# Antibody Fv variants against bacterial ribosomal protein bL21

The starting design was an antibody Fv that lay across the strands of bL21, a protein of the bacterial large ribosomal subunit, and reached its adjoining loops.

Target: MATYAIVRDGGKQYRVTVGETLELDRVGIESGKKLTLSEVLLVGEGDSVKVGKPLVSGASVEVESLGEVKGDKLFPFFYRPKKNSSRRKKGHRQHYTRVKVTAVKG

Starting design: VH: EVQLVESGAEVKKPGSSVKVSCKASGYTKPIDIIHWVRQAPGQGLEWMGGILAVLELLYYAQKFQGRVTITADESTSTAYMELSSLRSEDTAVYYCARSPFPPDNSLDVWGQGTTVTVSS VL: QSALTQPASVSGSLGQSVTISCTGTSSDIGGSYAVSWYQQHPGKAPNLMIYEDKPHPGVSNRFSGSKSGNTASLTISGLQAEDEADYYCSSGTRNDTLVFGGGTKLTVL

Predicted starting complex, target first:
């Protein structure tokens, strides 16, 4: 069973394992950039678990950015102008950064 | 091996609160997440929220934010869901369910369900 | 109003195959979140059938799952009478919540 962790980043918690992908609420992180997530709340391997108080000492999670991701467009019910104007269907999109977990150190 | 046993059926008046318990027995892990899911008569499943007790992490569906309180007592392996300001639309079967380790959205063990009836 | 869209009903003949779809967004199914499938017989609690693309232990390999883009699919092959039930998909979301599909009633002819 692979090592896993629960990390806190930007006020949110993520369950992470090496090789998995997750979406952080950060923006502006270039594809290929490496990051270390240092607020590790819990580290486990199989049935063995270290629980932070509040953080697990010496633990960290390394990730690599896969680039910024735009979510699906959201179109408010009453957003559209009159038909045949030069209206554009401008949706509101959420932005986040997709990362791949490259190491869990604990 | 793991079983979730919920408290008994409840009949409640509008405006009151209900507190349903969910006791885990068998092997549980510190990182097990207990979830609450309800189902109104003839309707689909609706996730309400969950708790990772060892870290005191709470997750609520936006619809229930402010009306639902989820707690846990690790010494008795029991989680609780309290829904306040009850309305007739809250009449439903309330399930607890567990995510296995590693935690995710897979609910592999379910309680038997607690019927809550809200009527005047 | 469910966050994930499933057909209200599907049907298939004994011995045939049926596929149930579950469509979401990039914030759930299209993201890095596991998709699960549940079977529910009348009056019973739901039962986990599929986690991602694999049957849950003890579940027949007649049940399989797949996912492409924002759509997940449950396929049941070799339909049997006891497969007649309601089926729900679920996914985690980027807001640390869990969402269900509206459910699909499977009728076995």
């Amino acid at each position: 069973m692979a090592t896993y962790a629960i990390v806190r980043d930007g006020g949110k918690q993520y369950r992470v394992t090496v090789g998995e992908t997750l979406e952080l609420d950060r923006v502006g992180i270039e594809s290929g950039k490496k990051l270390t997530l240092s607020e590790v709340l819990l580290v486990g391997e199989g049935d063995s678990v270290k629980v932070g108080k509040p953080l697990v000492s010496g633990a960290s999670v390394e990730v690599e950015s896969l680039g910024e991701v735009k979510g699906d467009k959201l179109f408010p019910f009453f957003y559209r102008p009159k038909k045949n104007s030069s209206r554009r269907k401008k949706g509101h999109r959420q932005h986040y950064t997709r990362v791949k977990v490259t190491a869990v150190k604990g | 091996e793991v079983q979730l046993v919920e408290s008994g059926a409840e009949v409640k008046k509008p405006g009151s609160s209900v507190k349903v318990s969910c006791k885990a027995s068998g092997y549980t892990k510190p990182i097990d997440i207990i979830h609450w899911v309800r189902q109104a008569p003839g309707q689909g499943l609706e996730w309400m929220g969950g708790i990772l007790a060892v870290l005191e992490l709470l997750y609520y569906a936006q619809k229930f934010q402010g009306r639902v309180t989820i707690t846990a007592d690790e010494s008795t392996s029991t989680a609780y869901m309290e829904l306040s300001s009850l309305r007739s639309e809250d009449t439903a079967v309330y399930y607890c369910a567990r995510s296995p380790f590693p935690p995710d959205n897979s609910l592999d063990v379910w309680g038997q369900g607690t019927t809550v009836t809200v009527s005047s | 109003q469910s966050a994930l869209t499933q057909p209200a009903s599907v049907s298939g003949s004994l011995g045939q195959s049926v596929t149930i779809s579950c469509t979401g967004t990039s914030s759930d199914i299209g993201g890095s979140y596991a998709v699960s499938w549940y079977q529910q017989h009348p009056g019973k609690a739901p039962n986990l059938m599929i986690y991602e693309d694999k049957p849950h232990p003890g579940v027949s390999n007649r049940f399989s799952g797949s996912k492409s883009g924002n759509t997940a699919s449950l396929t049941i092959s070799g339909l049997q009478a006891e497969d007649e039930a309601d089926y729900y998909c679920s996914s985690g979301t980027r807001n640390d919540t869990l969402v269900f599909g509206g459910g699909t009633k499977l009728t076995v002819l």

Numbering runs sequentially along each chain. Heavy-chain Ile31, Val54, Leu55 and Phe101 covered a hydrophobic patch formed by target Tyr4, Ile6, Leu41, Leu42 and Val51. Heavy-chain Lys29 formed a salt bridge with target Asp47, while light-chain Arg94 engaged target Lys12, Asp25 and Tyr96. All structures and binding effects described here were predicted by computation, not observed experimentally.

Each mutant was built from and compared with the reference, meaning the best design so far.

## 1. Heavy-chain Y27F + light-chain D28N

Y27F + D28N was predicted to boost binding and became the reference. Heavy-chain Phe27 only grazed target Asp47, and light-chain Asn28 made no lasting contact. The benefit may have been indirect, since heavy-chain Ile33 and Phe101 gained packing against target Arg15.

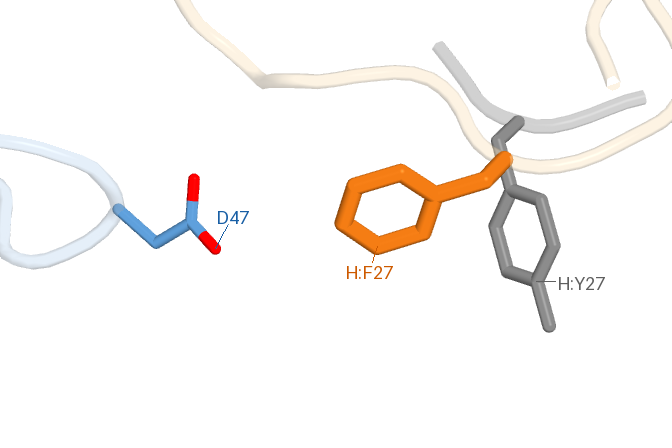
Heavy-chain Y27F beside target Asp47, with the old side chain gray, the new orange and the target blue. Each close-up shows one of several predicted models, with close polar atoms joined by dashes; some don't hold up in repeat predictions, and the text doesn't count them.

## 2. Heavy-chain P102L + light-chain S32M + Y33E

Computed binding went down with P102L + S32M + Y33E. Heavy-chain Leu102 lost the proline's packing on target Tyr4. Light-chain Met32 touched target Thr21 and Glu23 but gave up serine's hydrogen bond to the former, and light-chain Glu33 found no stable partner.

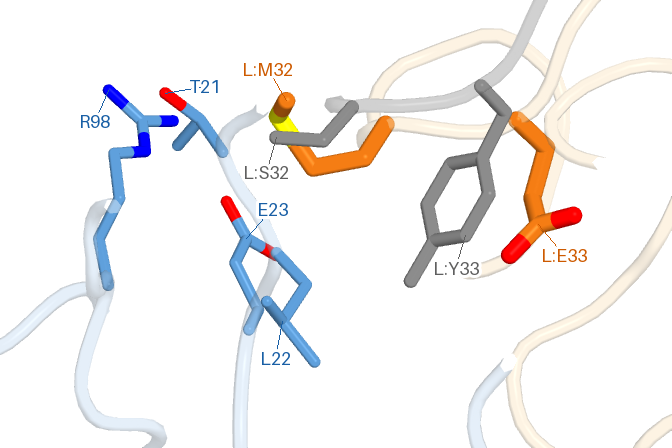
Light-chain S32M + Y33E near target Thr21, Leu22 and Glu23.

## 3. Heavy-chain F27Y + I31V + light-chain D53N

With F27Y + I31V + D53N, computed binding went up, and all three mutations were carried forward. The restored hydroxyl let heavy-chain Tyr27 hydrogen-bond to target Asp47. Heavy-chain Val31, though smaller than isoleucine, retained target Tyr4 and Leu42 and added Val49. Light-chain position 53 remained out of contact. No individual contribution was isolated.

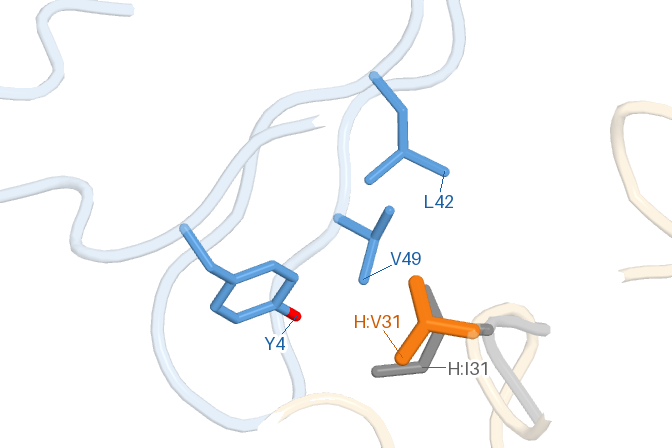
Heavy-chain I31V near target Tyr4, Leu42 and Val49.

## 4. Heavy-chain V54F + F101Y

V54F + F101Y was predicted to diminish binding sharply. Heavy-chain Val54 had rested on target Val51, and heavy-chain Phe101 on target Tyr4, Ile6 and Arg15. The added bulk may have fitted poorly, but no reliable pose emerged to confirm this.

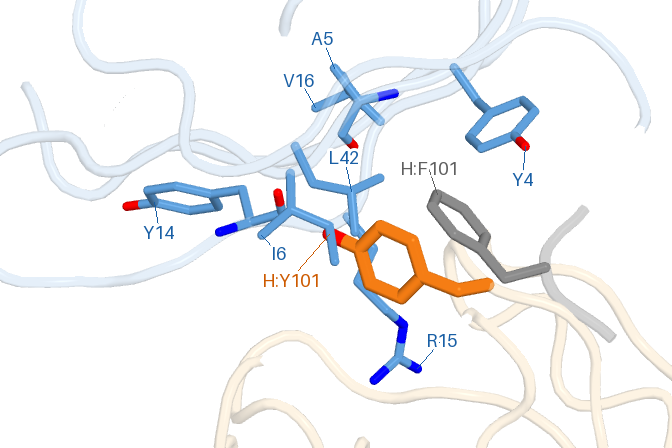
Heavy-chain F101Y, overlaid on the reference pose, near target Tyr4, Ile6 and Arg15.

## 5. Heavy-chain K29S + L55I + light-chain R94S

Computed binding fell steeply for K29S + L55I + R94S. The serines removed the charges that had paired with target Asp47 and Glu23, while isoleucine altered the branching of a hydrophobic contact. The mutant could not be placed with confidence, leaving its contacts unknown.

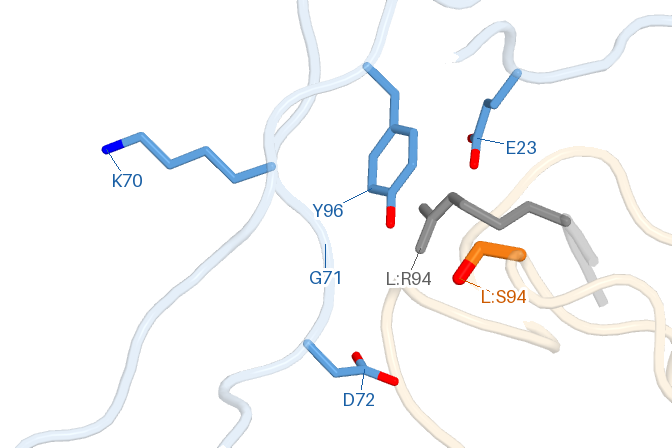
Light-chain R94S, overlaid on the reference pose, near target Glu23 and Tyr96.

## 6. Heavy-chain K29S + light-chain N95S

K29S + N95S lowered computed binding greatly. Heavy-chain Ser29 lost the salt bridge to target Asp47, and light-chain Ser95 the hydrogen bond to target Lys12. Serine, short and uncharged, probably could not replace either interaction.

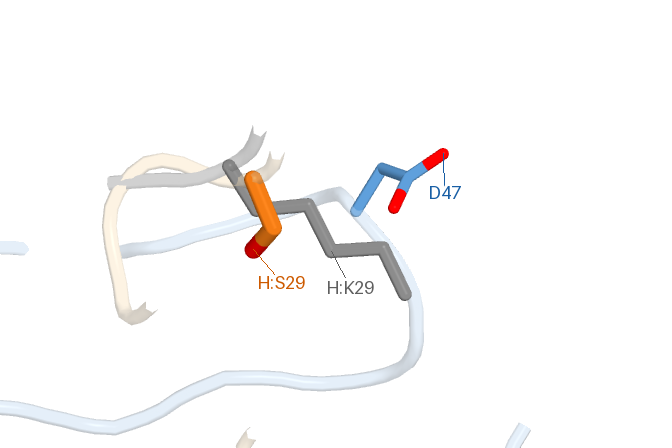
Heavy-chain K29S beside target Asp47.

## 7. Heavy-chain K29H + L55N + light-chain G31W

A large loss of binding was predicted for K29H + L55N + G31W. The pose was uncertain, so chemistry offered only suggestions: mostly neutral histidine is a poorer partner for target Asp47, and polar asparagine is ill matched to target Ile6, Leu41 and Leu42.

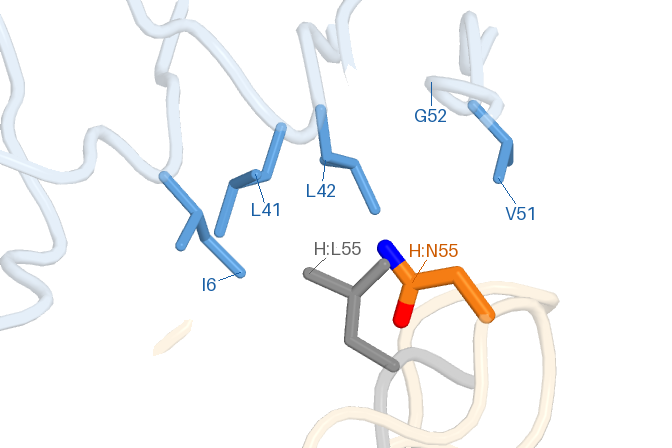
Heavy-chain L55N near target Ile6, Leu41 and Leu42.

## 8. Heavy-chain L52M + F101L + light-chain R94N

L52M + F101L + R94N was predicted to diminish binding severely. In a shifted pose, heavy-chain Met52 reached target Ile6 and Phe77, but heavy-chain Leu101 lost target Ile6. Light-chain Asn94 kept neither arginine's salt bridge to target Glu23 nor its packing on Tyr96.

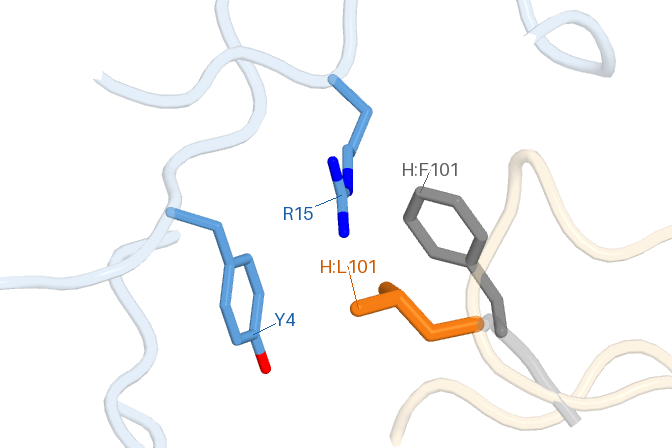
Heavy-chain F101L near target Tyr4 and Arg15, with the reference overlaid on the new pose.

## 9. Light-chain S27D + R94Y + D96R

Computed binding went far down with S27D + R94Y + D96R. Light-chain Asp27 lost the hydrogen bond to target Asp72, plausibly because a carboxylate cannot donate one. Light-chain Tyr94 preserved the backbone bond to target Lys12 but not the Glu23 salt bridge, and light-chain Arg96 moved from target Arg15 to Gln13 and Tyr14.

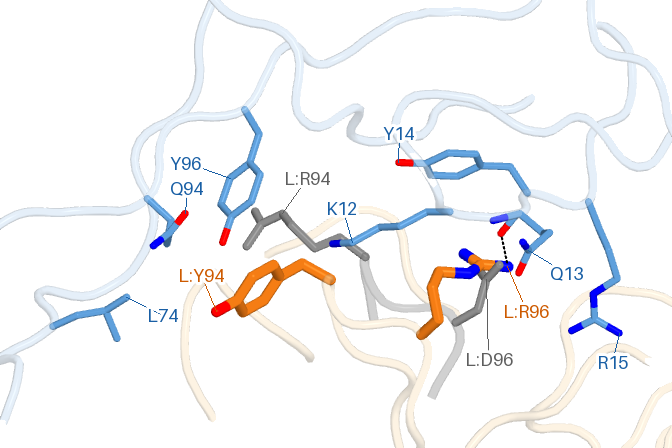
Light-chain R94Y + D96R near target Lys12, Gln13, Tyr14 and Arg15.

## 10. Heavy-chain F101L + light-chain S32E

F101L + S32E substantially weakened predicted binding. The pose shifted, and heavy-chain Leu101 retained only target Tyr4. Light-chain Glu32 gained a salt bridge with target Arg98 but also approached target Glu23, where repulsion may have offset the gain.

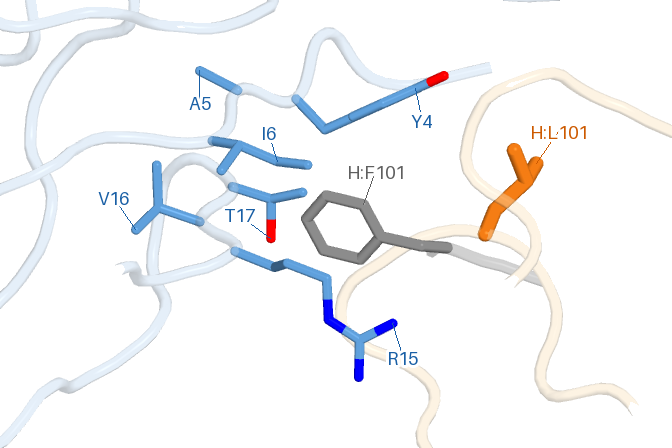
Heavy-chain F101L near target Tyr4, Ile6 and Arg15.

## 11. Heavy-chain L55I + F101L + D104P

For L55I + F101L + D104P, computed binding dropped sharply. Heavy-chain Ile55 no longer reached target Leu42, and heavy-chain Pro104 touched target Arg15 without aspartate's salt bridge. Heavy-chain Leu101 kept the phenylalanine's partners, leaving its role unclear.

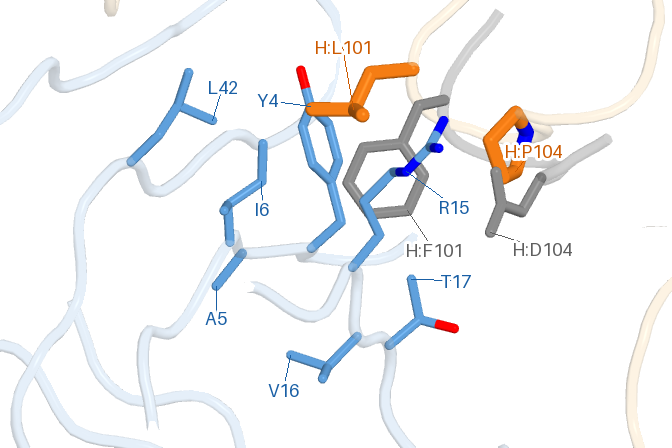
Heavy-chain F101L + D104P near target Tyr4, Ile6 and Arg15.

## 12. Heavy-chain P102Q + light-chain S27R + R94H

P102Q + S27R + R94H was predicted to diminish binding greatly. Heavy-chain Gln102 merely brushed target Tyr4, and light-chain Arg27 exchanged the hydrogen bond to target Asp72 for packing on Tyr96. Light-chain His94 still lay against target Glu23 and Tyr96 but formed no salt bridge.

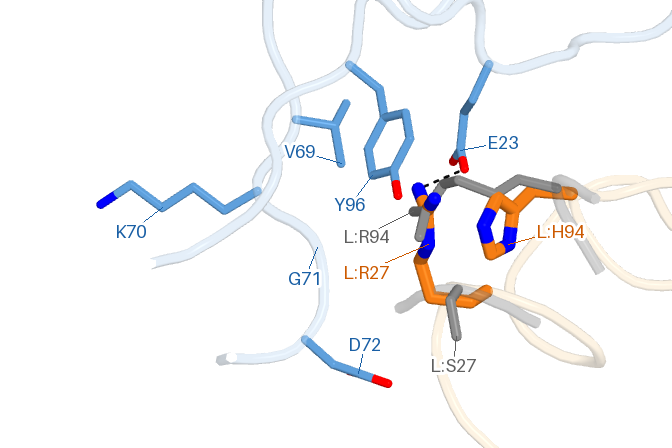
Light-chain S27R + R94H near target Glu23, Asp72 and Tyr96.

## 13. Light-chain S27K + R94F

S27K + R94F sent computed binding steeply down. Despite its complementary charge, light-chain Lys27 only packed against target Asp72, where serine had hydrogen-bonded. Light-chain Phe94 made little contact with target Glu23 or Tyr96, and neighbouring light-chain Asn95 lost its bond to target Lys12.

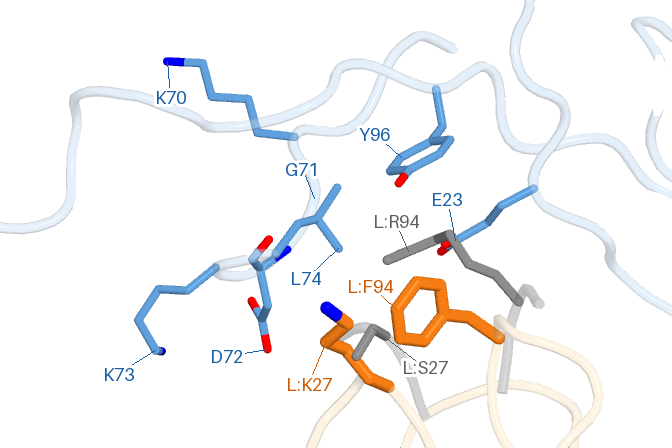
Light-chain S27K + R94F near target Glu23, Asp72 and Tyr96.

## 14. Heavy-chain V31L + L55G + light-chain S27R

Predicted binding was much weaker with V31L + L55G + S27R. Heavy-chain Gly55, lacking a side chain, gave up target Ile6, Leu41 and Leu42, and heavy-chain Leu31 also lost target Leu42. The pose moved, and light-chain Arg27 again lacked the bond to target Asp72.

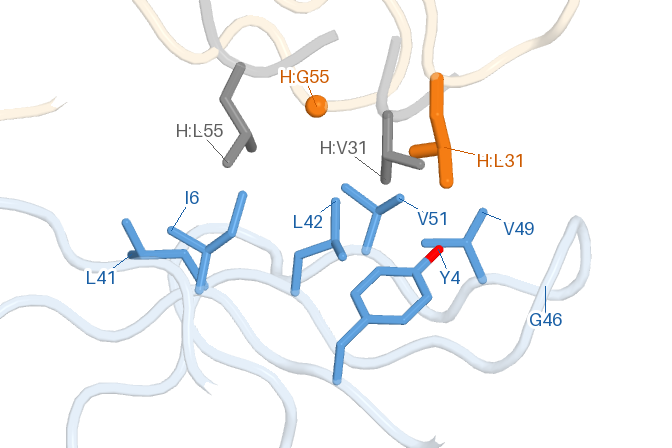
Heavy-chain V31L + L55G near target Tyr4, Ile6, Leu41, Leu42 and Val49.

## 15. Heavy-chain V31I + P102L + light-chain N53D

Computed binding fell heavily with V31I + P102L + N53D. The mutated positions kept their contacts, which therefore did not explain the result. Losses elsewhere, including the hydrogen bond from heavy-chain Asn105 to target Arg15, suggested an indirect effect, perhaps through a loop loosened by removing proline.

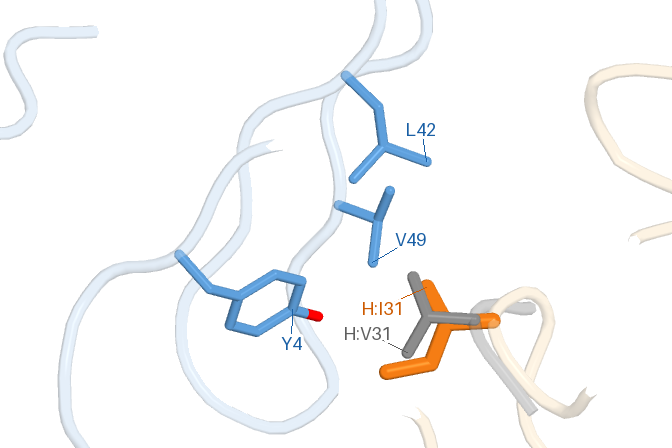
Heavy-chain V31I near target Tyr4, Leu42 and Val49.

## 16. Heavy-chain D104W + light-chain G31Y + D96L

D104W + G31Y + D96L was predicted to diminish binding. Heavy-chain Trp104 and light-chain Leu96 both touched target Arg15 but lost, respectively, the salt bridge and the hydrogen bond to its backbone. New packing by light-chain Tyr31 on target Leu22 and Glu23 apparently did not compensate.

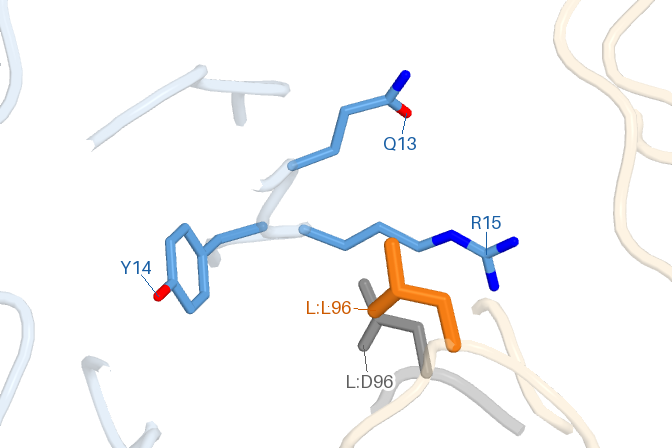
Light-chain D96L near target Gln13, Tyr14 and Arg15.

## 17. Heavy-chain F101L + light-chain Y33F

With F101L + Y33F, computed binding went down sharply. Heavy-chain Leu101 lost target Tyr4. Without the hydroxyl, light-chain Phe33 lost the hydrogen bond to the backbone of target Glu23, along with packing on Leu22. Either mutation could have been responsible.

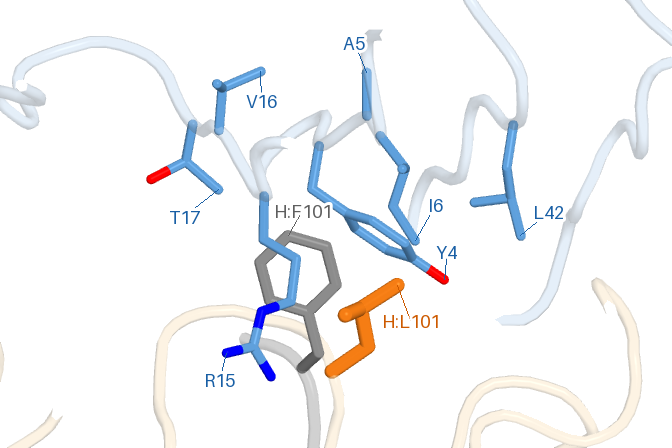
Heavy-chain F101L near target Tyr4, Ile6 and Arg15.

## The best design and the target's preferences

Mutant 3 was the best overall, with a confidently modelled interface and far better predicted binding than the start. It differed from the start by heavy-chain I31V + light-chain D28N + D53N.

Final design: VH: EVQLVESGAEVKKPGSSVKVSCKASGYTKPVDIIHWVRQAPGQGLEWMGGILAVLELLYYAQKFQGRVTITADESTSTAYMELSSLRSEDTAVYYCARSPFPPDNSLDVWGQGTTVTVSS VL: QSALTQPASVSGSLGQSVTISCTGTSSNIGGSYAVSWYQQHPGKAPNLMIYENKPHPGVSNRFSGSKSGNTASLTISGLQAEDEADYYCSSGTRNDTLVFGGGTKLTVL

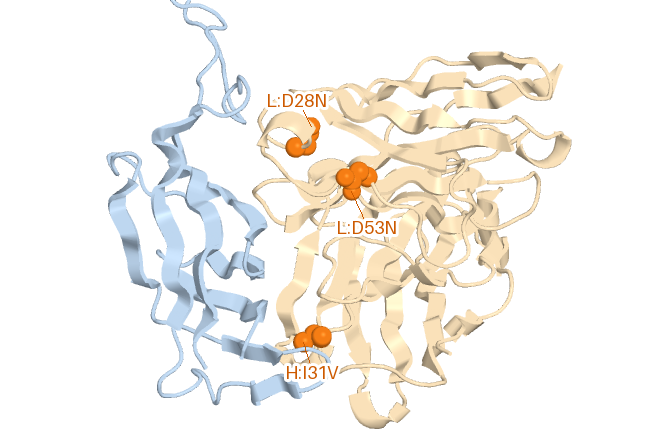
The final complex, with the target pale blue, the binder pale orange and side chains differing from the start as orange spheres.

The predictions favored closely fitted hydrophobic side chains over the target's Tyr4, Ile6 and Leu42 patch: heavy-chain Val31, Val54, Leu55, Phe101 and Pro102. Around it they favored complementary charges, with heavy-chain Lys29 facing target Asp47, heavy-chain Asp104 facing target Arg15, and light-chain Arg94 facing target Glu23. Hydrogen-bonding side chains at heavy-chain Tyr27 and light-chain Ser27, Tyr33, Asn95 and Asp96 supported these pairs. Neutral asparagines at light-chain positions 28 and 53 accompanied the gains without steady target contact.

The predictions disfavored trading salt bridges or hydrogen bonds for extra packing, and every mutant that replaced heavy-chain Lys29, Leu55, Phe101 or Pro102, or light-chain Ser27 or Arg94, fared worse. Because mutations always came in combination, these preferences remain inferences from recurring patterns.